Nanobody variants against a Colletotrichum effector

The target is the Avirulence Effector AvrLm4-7 domain-containing protein from Colletotrichum.

Target sequence: MKFSATAALALALSITSVLGQEVQVLKQGSPTCTGNYFKMMNLNRKWMIHAMVPDVDAIPDICGGLWDNLKKFPICTPNMDAGCENKWEGIMTWRFATLGACNEGMVHAAWWEATRNKFGPLKCTSKKRM

Starting nanobody, numbered sequentially rather than by an antibody scheme: QLQLVESGGGLVQAGGSMRLSCAASRNVDILATGWHRQAPGKQRELVAKIYGDYIKYADSVKGRFTISRDNTKNTVYLQMNSLKVEDTAVYYCAAVGLPSLEEYWGQGTQVTVSS

Folding the sequences together gives this model.
Amino acid sequence: MKFSATAALALALSITSVLGQEVQVLKQGSPTCTGNYFKMMNLNRKWMIHAMVPDVDAIPDICGGLWDNLKKFPICTPNMDAGCENKWEGIMTWRFATLGACNEGMVHAAWWEATRNKFGPLKCTSKKRM
Amino acid sequence: QLQLVESGGGLVQAGGSMRLSCAASRNVDILATGWHRQAPGKQRELVAKIYGDYIKYADSVKGRFTISRDNTKNTVYLQMNSLKVEDTAVYYCAAVGLPSLEEYWGQGTQVTVSS
Repeated sequence: MKFSATAALALALSITSVLGQEVQVLKQGSPTCTGNYFKMMNLNRKWMIHAMVPDVDAIPDICGGLWDNLKKFPICTPNMDAGCENKWEGIMTWRFATLGACNEGMVHAAWWEATRNKFGPLKCTSKKRM
Repeated sequence: QLQLVESGGGLVQAGGSMRLSCAASRNVDILATGWHRQAPGKQRELVAKIYGDYIKYADSVKGRFTISRDNTKNTVYLQMNSLKVEDTAVYYCAAVGLPSLEEYWGQGTQVTVSS
């Protein structure tokens, strides 16, 4: 129920959200995404995505969709350390390494196609090698 | 290193209320927190967990227990109302951290509900 979820969030924000600072300090509940570059490895990125998926039995199918849609971007072909699993009873963890040219937009698109942002959109961040 | 410290346990009569607290030594990198409990001779079970705005309760405590987080952010609470003898257990605070979902556990606090 779209309005119920919005109303619940609004109620959480209405009275105690005059204090709105909690949203600014820590954004828990939304998916997390990093696409950090490897130390000393030329042009590789390690992607780590976590999202709360309350229906844990759906995670294997969602993972399949994530892989299927990531594959539509050949530059994002996982080259090591790939996995998509349920952790801590409902935290879906999607991890993989790619060439550095695999960018946030491609990962965001695969996420959208697989999930329609049902669990929230990705806002991936990255740290480059110094 | 992240450390979790529980407080607030003790002895309470059935029907009473008690509030547990879990203070985290750092707020950075905590993705989710929750409470588990272990009664004598039983397996540890989830009581409640919080991941951002998502909250889940065990069926046995729904309507009686409330998990919440202090807006200043290093403390998670479990308000326990309408306590029953079967709520007697050691209660553990737990958290998972980013990026790899490393698990952290408190030492536990005893809650004893007398009839």

Every structure and binding outcome described here is a computational prediction, not a measurement.

1. What does p.Thr33Ala do in the binder's CDR1, where threonine grazes target Trp88? Predicted affinity falls sharply, and the starting design remains the running best. No reliable bound arrangement emerges, so contacts cannot explain the loss.

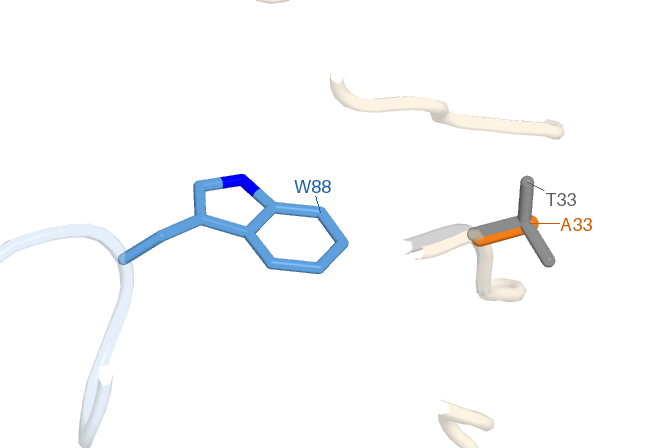
Binder edit p.Thr33Ala beside target Trp88, overlaid on the earlier pose, with the old side chain gray, the new one orange and the target blue. These views use one predicted model apiece and draw its polar contacts as dashes; the description keeps to bonds found in a majority of the models.

2. How does p.Gly52Ala fare in CDR2, where glycine lightly brushes target Gly29? It is computed to be strongly unfavorable and is dropped. The variant cannot be placed with confidence; this turn may need glycine's small size or backbone freedom.

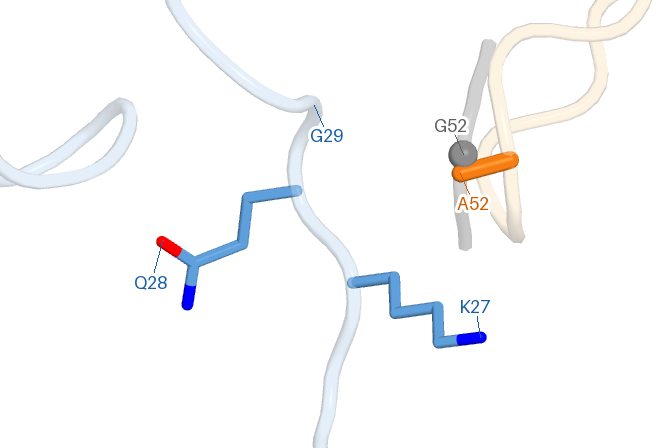
Edit p.Gly52Ala near target Lys27, Gln28 and Gly29.

3. What follows from p.Leu101Gly, which removes a CDR3 side chain resting on target His50, Lys87 and Ile91? The edit is predicted to strengthen binding and is kept. Glycine only skims target Met48, His50 and Lys87. Binder Leu46 now meets target Glu89 and binder Lys49 meets target Met52, while binder Leu31 leaves target Ile91. Less bulk may let the nanobody seat better.

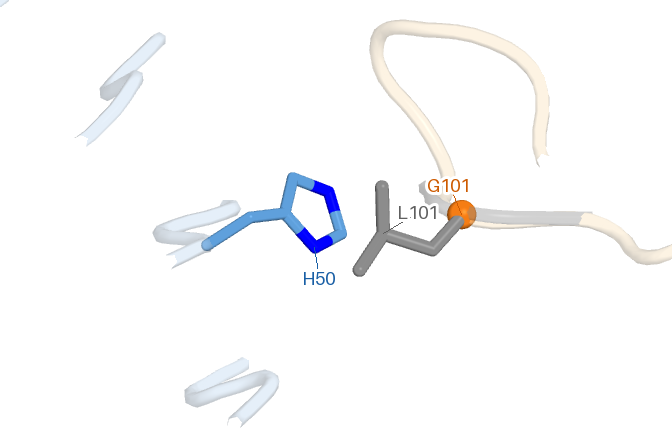
Edit p.Leu101Gly near target His50, with the old binder overlaid on the new pose.

4. With binder Gly101 in place, what does p.Thr33Ala do to the threonine grazing target Trp88? Predicted affinity rises, and the edit joins the running best. Alanine touches that tryptophan just as lightly, and binder Val96 gains contact with target Ile91. Only binder position 101 differs from round 1, so this edit's effect appears to depend on CDR3.

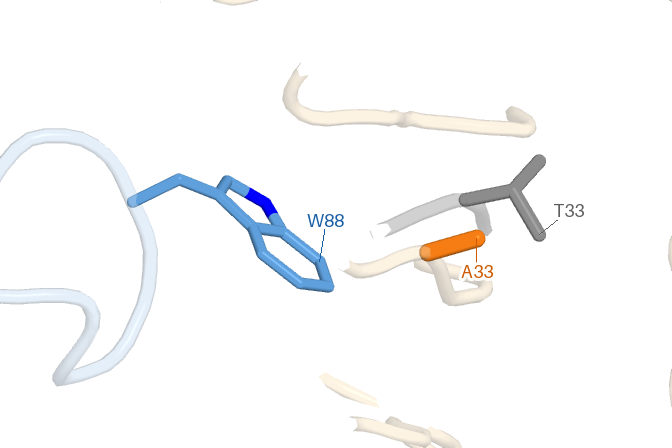
Edit p.Thr33Ala beside target Trp88.

5. What about p.Tyr51His, replacing a CDR2 tyrosine that contacts target Gly29, Ser30, Ala51, Met52 and Ile91 and hydrogen-bonds to the target backbone at Ser30 and His50? It is expected to hurt and is set aside. Histidine keeps only target Gly29, Met52 and Ile91, and the binder shifts. The shorter side chain probably cannot reach those backbone groups.

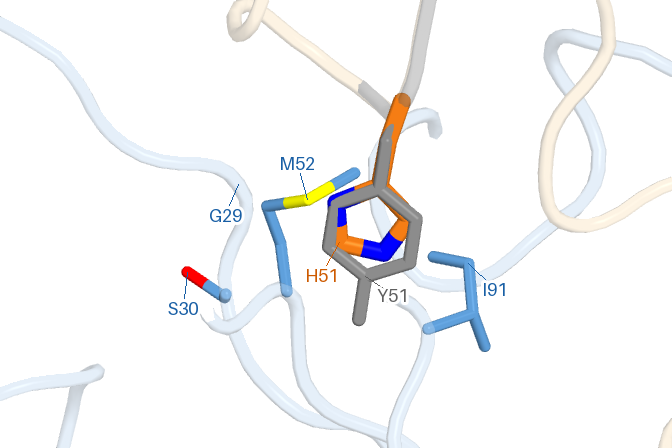
Edit p.Tyr51His among target Gly29, Ser30, Met52 and Ile91, with the old binder overlaid on the new pose.

6. How does CDR3 respond to p.Pro99Asp, where proline's backbone hydrogen-bonds to target His50? The edit is computed to be favorable and is carried forward. Aspartate merely brushes target Met48, but binder Leu98 takes over the backbone bond and meets target Thr32. Binder Val96 trades target Ile91 for Lys87. Removing proline's constraint likely lets the loop resettle.

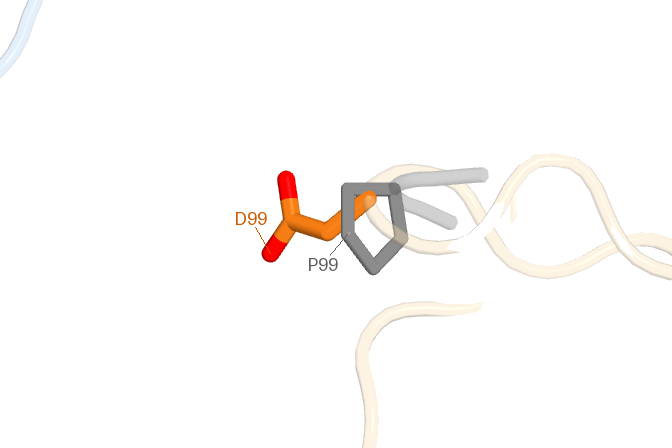
Edit p.Pro99Asp, with no target residue close enough to draw.

7. Does p.Glu103Val matter, given that this CDR3 glutamate lies against target Trp88? Predicted affinity is about the same, so glutamate stays. Valine contacts target Lys87 and Trp88, while binder Val96 loses that lysine. The negative charge seems dispensable.

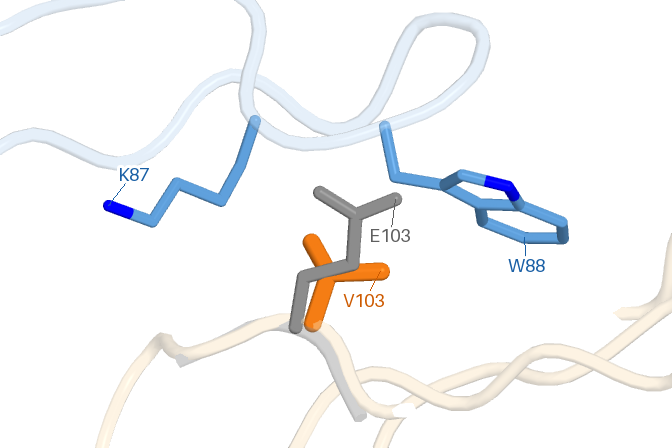
Edit p.Glu103Val beside target Lys87 and Trp88.

8. What happens when p.Ala33Tyr puts a ring where alanine skims target Trp88? Predicted affinity is much lower, and alanine stays. Tyrosine hardly engages the tryptophan, and the binder moves. Binder Ala32 loses target Ile91, and binder His36 and Leu46 lose target Glu89. Crowding probably outweighs a new salt bridge from binder Lys56 to that glutamate.

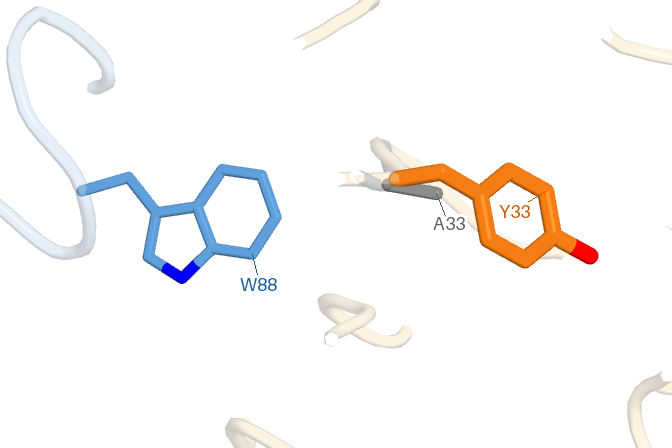
Edit p.Ala33Tyr beside target Trp88, with the old binder overlaid on the new pose.

9. How does p.Tyr51Asn fare at the tyrosine bridging the backbones of target Ser30 and His50? It is predicted to weaken binding greatly and is dropped. Asparagine contacts only target Met52. As the binder shifts, its Asp53 leaves target Lys27 and its Tyr54 leaves target Pro54. Together with round 5, this suggests that tyrosine's reach and broad ring both matter.

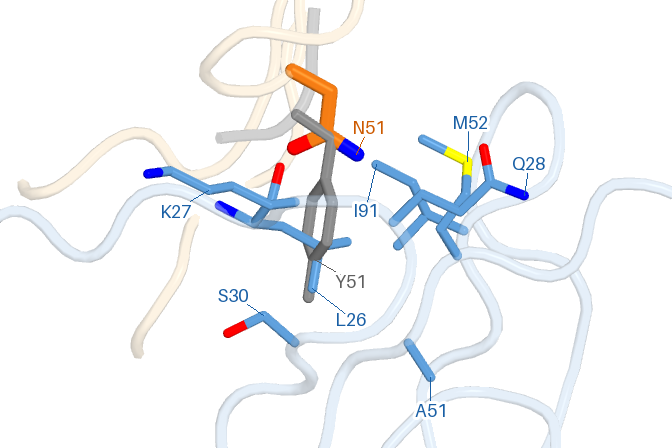
Edit p.Tyr51Asn among target Ser30, Ala51, Met52 and Ile91.

10. What does p.Ala33Met bring to alanine's faint contact with target Trp88? Predicted affinity falls steeply, leaving the running best unchanged. Methionine's contact is equally faint, while binder Ala32 loses target Ile91 and binder Val96 loses target Lys87. Even flexible bulk seems too much here.

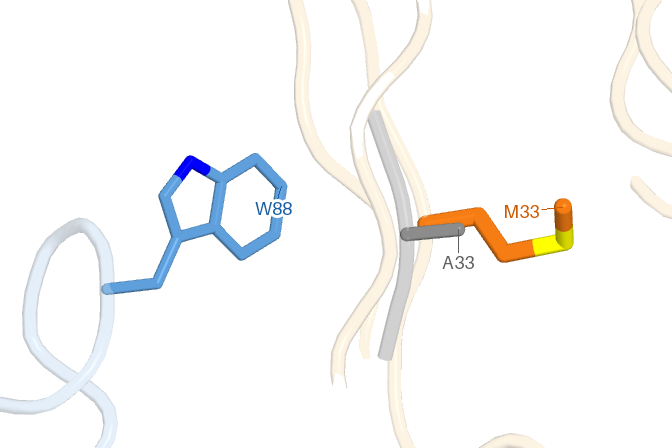
Edit p.Ala33Met beside target Trp88.

11. What about p.Gly34Arg, at a CDR1 glycine that just reaches target Trp88? It is expected to hurt badly and is not kept. Arginine lies against the tryptophan, but the binder shifts, losing contacts with target Glu89 and Ile91 despite gaining hydrogen bonds to target Thr34 and Trp88. The long side chain may wedge the surfaces apart.

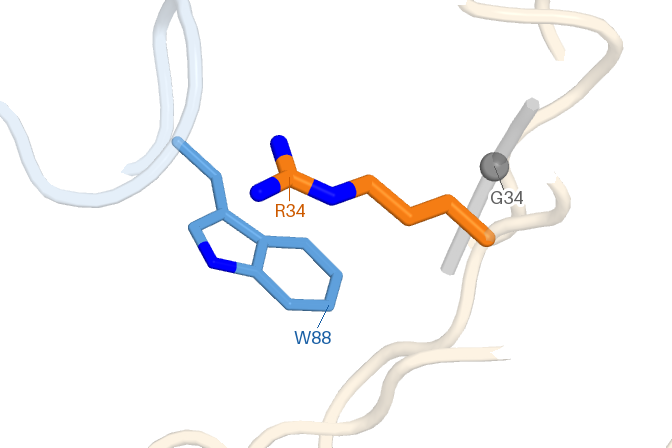
Edit p.Gly34Arg beside target Trp88.

12. What comes of p.Lys49His, where the CDR2 lysine lies along target Met52 and Trp88 and hydrogen-bonds to the backbone of target Glu89? The edit is computed to be very unfavorable, so lysine stays. Histidine retains only the tryptophan contact, and the binder is displaced. It probably lacks the length to make that backbone bond.

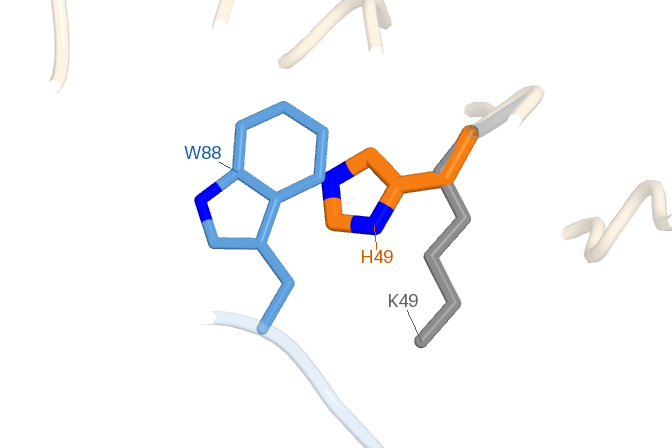
Edit p.Lys49His beside target Trp88, with the old binder overlaid on the new pose.

13. How does p.Tyr54Ile compare, replacing a CDR2 ring that rests on target Gln28, Met52 and Pro54? Predicted affinity is far lower, and the edit is dropped. Isoleucine keeps the first two contacts but misses the proline. The binder shifts, and its Tyr51 loses the bond to target His50, suggesting that one tyrosine helps position the other.

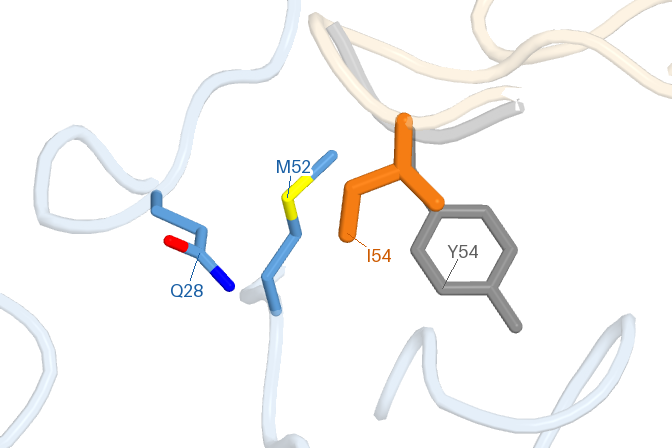
Edit p.Tyr54Ile near target Gln28 and Met52, with the old binder overlaid on the new pose.

14. What if p.Ala33Ser adds a hydroxyl where alanine brushes target Trp88? Predicted affinity is essentially unchanged, and alanine is retained. Serine makes the same light contact. In this background, the site appears to suit side chains smaller than threonine, polar or not.

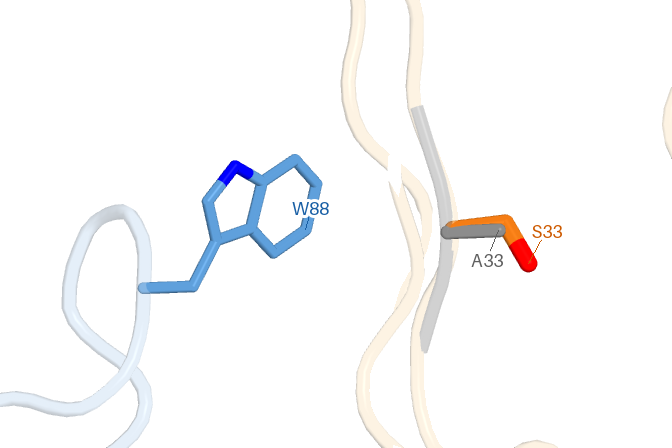
Edit p.Ala33Ser beside target Trp88.

15. What does p.Tyr54Arg do where tyrosine covers target Gln28, Met52 and Pro54? It is predicted to weaken binding severely, so tyrosine stays. Arginine holds only the methionine, and the binder moves, its Lys49 and Lys56 forming salt bridges with target Glu89. These charge pairs apparently cannot replace the ring's broad packing.

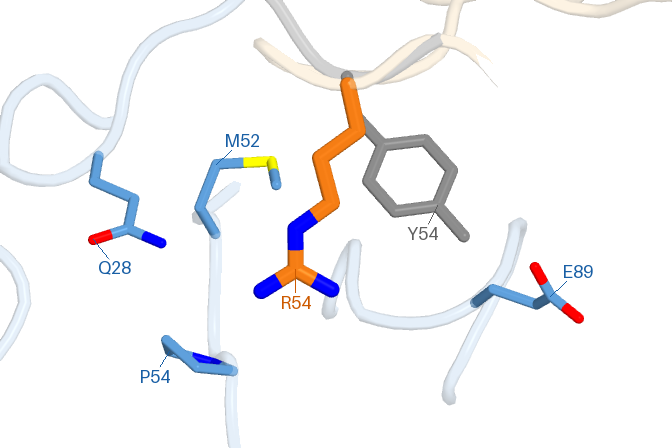
Edit p.Tyr54Arg with target Gln28, Met52, Pro54 and Glu89, the old binder overlaid on the new pose.

16. What follows from p.Gly101Tyr, where glycine's backbone hydrogen-bonds to target Lys87? Predicted affinity falls a long way, and glycine stays. Tyrosine hydrogen-bonds to target Glu85 and also contacts target Lys87, Thr93 and Arg95. However, the binder shifts and loses packing on target Glu89 and Ile91, so the local gains seem to cost the overall fit.

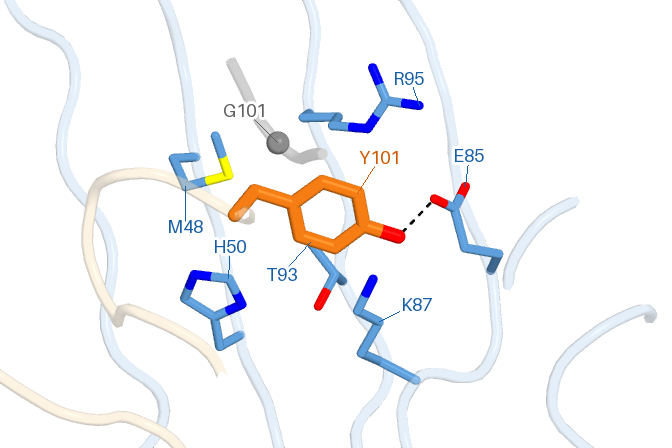
Edit p.Gly101Tyr among target Glu85, Lys87, Thr93 and Arg95.

17. How does p.Leu31Lys fare in CDR1, where leucine leans on target His50? It is computed to be roughly neutral and is not adopted. Lysine hydrogen-bonds to the backbone of target Ser30 and contacts target Thr32. Binder Val96 and Leu98 gain packing while binder Ala32 loses target Trp88, so the changes may cancel.

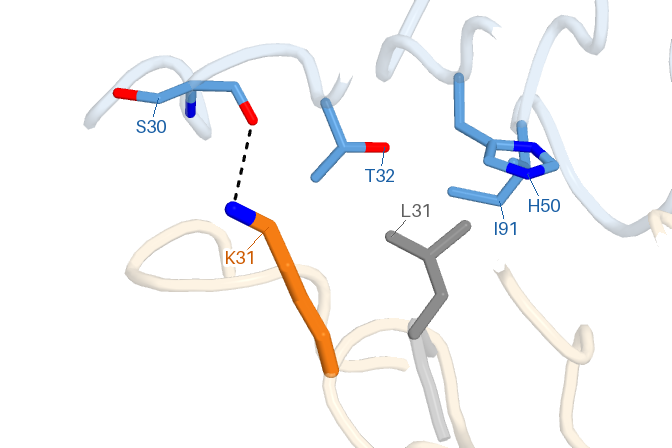
Edit p.Leu31Lys among target Ser30, Thr32, His50 and Ile91.

18. What does p.Gly101Ile do at the glycine bonded to target Lys87? It is expected to hurt greatly and is dropped. Isoleucine keeps the backbone bond and reaches target Met48 and Arg95, but the binder shifts and loses packing on target Glu89 and Ile91. As with leucine and tyrosine, bulk here probably disturbs the seating.

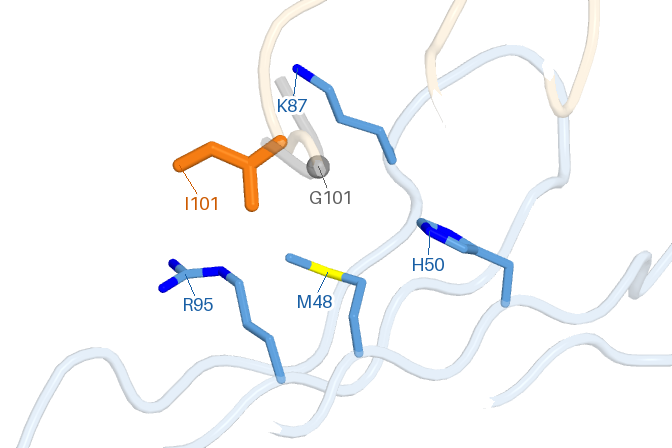
Edit p.Gly101Ile among target Met48, His50, Lys87 and Arg95.

The best design overall carries p.Thr33Ala + p.Pro99Asp + p.Leu101Gly. Its predicted affinity is much higher than the starting design's, and its interface is modelled with confidence.

Final sequence: QLQLVESGGGLVQAGGSMRLSCAASRNVDILAAGWHRQAPGKQRELVAKIYGDYIKYADSVKGRFTISRDNTKNTVYLQMNSLKVEDTAVYYCAAVGLDSGEEYWGQGTQVTVSS

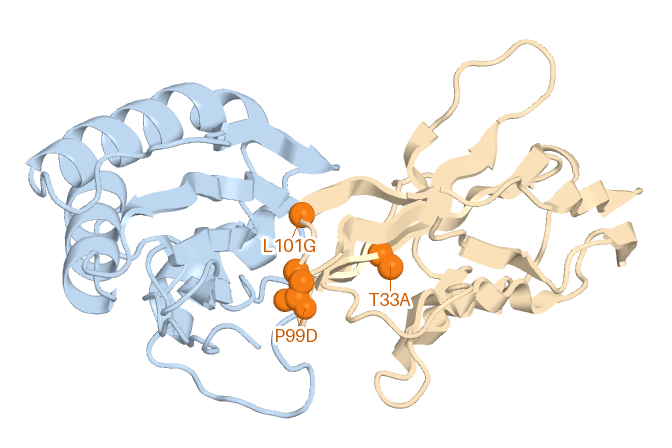
The whole final complex, with the target pale blue, the binder pale orange and the side chains that differ from the start as orange spheres.

What does this target want from a binder? The predictions favor an interface carried by CDR2. Binder Tyr51 supplies a ring and hydrogen bonds to the target backbone, binder Tyr54 lays an aromatic face over target Gln28, Met52 and Pro54, and binder Lys49 provides a long donor for the backbone of target Glu89. Alongside these, binder Ala32, His36, Ala94, Val96 and Glu103 surround target Trp88.

Elsewhere on the binder, the predictions favor glycine at 34, 52 and 101, alanine or serine at 33 once Gly101 is present, and aspartate over proline at 99. Positions 31 and 103 each tolerate the one alternative tried. The changes to avoid are replacing the CDR2 anchors and enlarging the small residues, since added contacts repeatedly fail to raise predicted affinity when the nanobody moves out of its seat.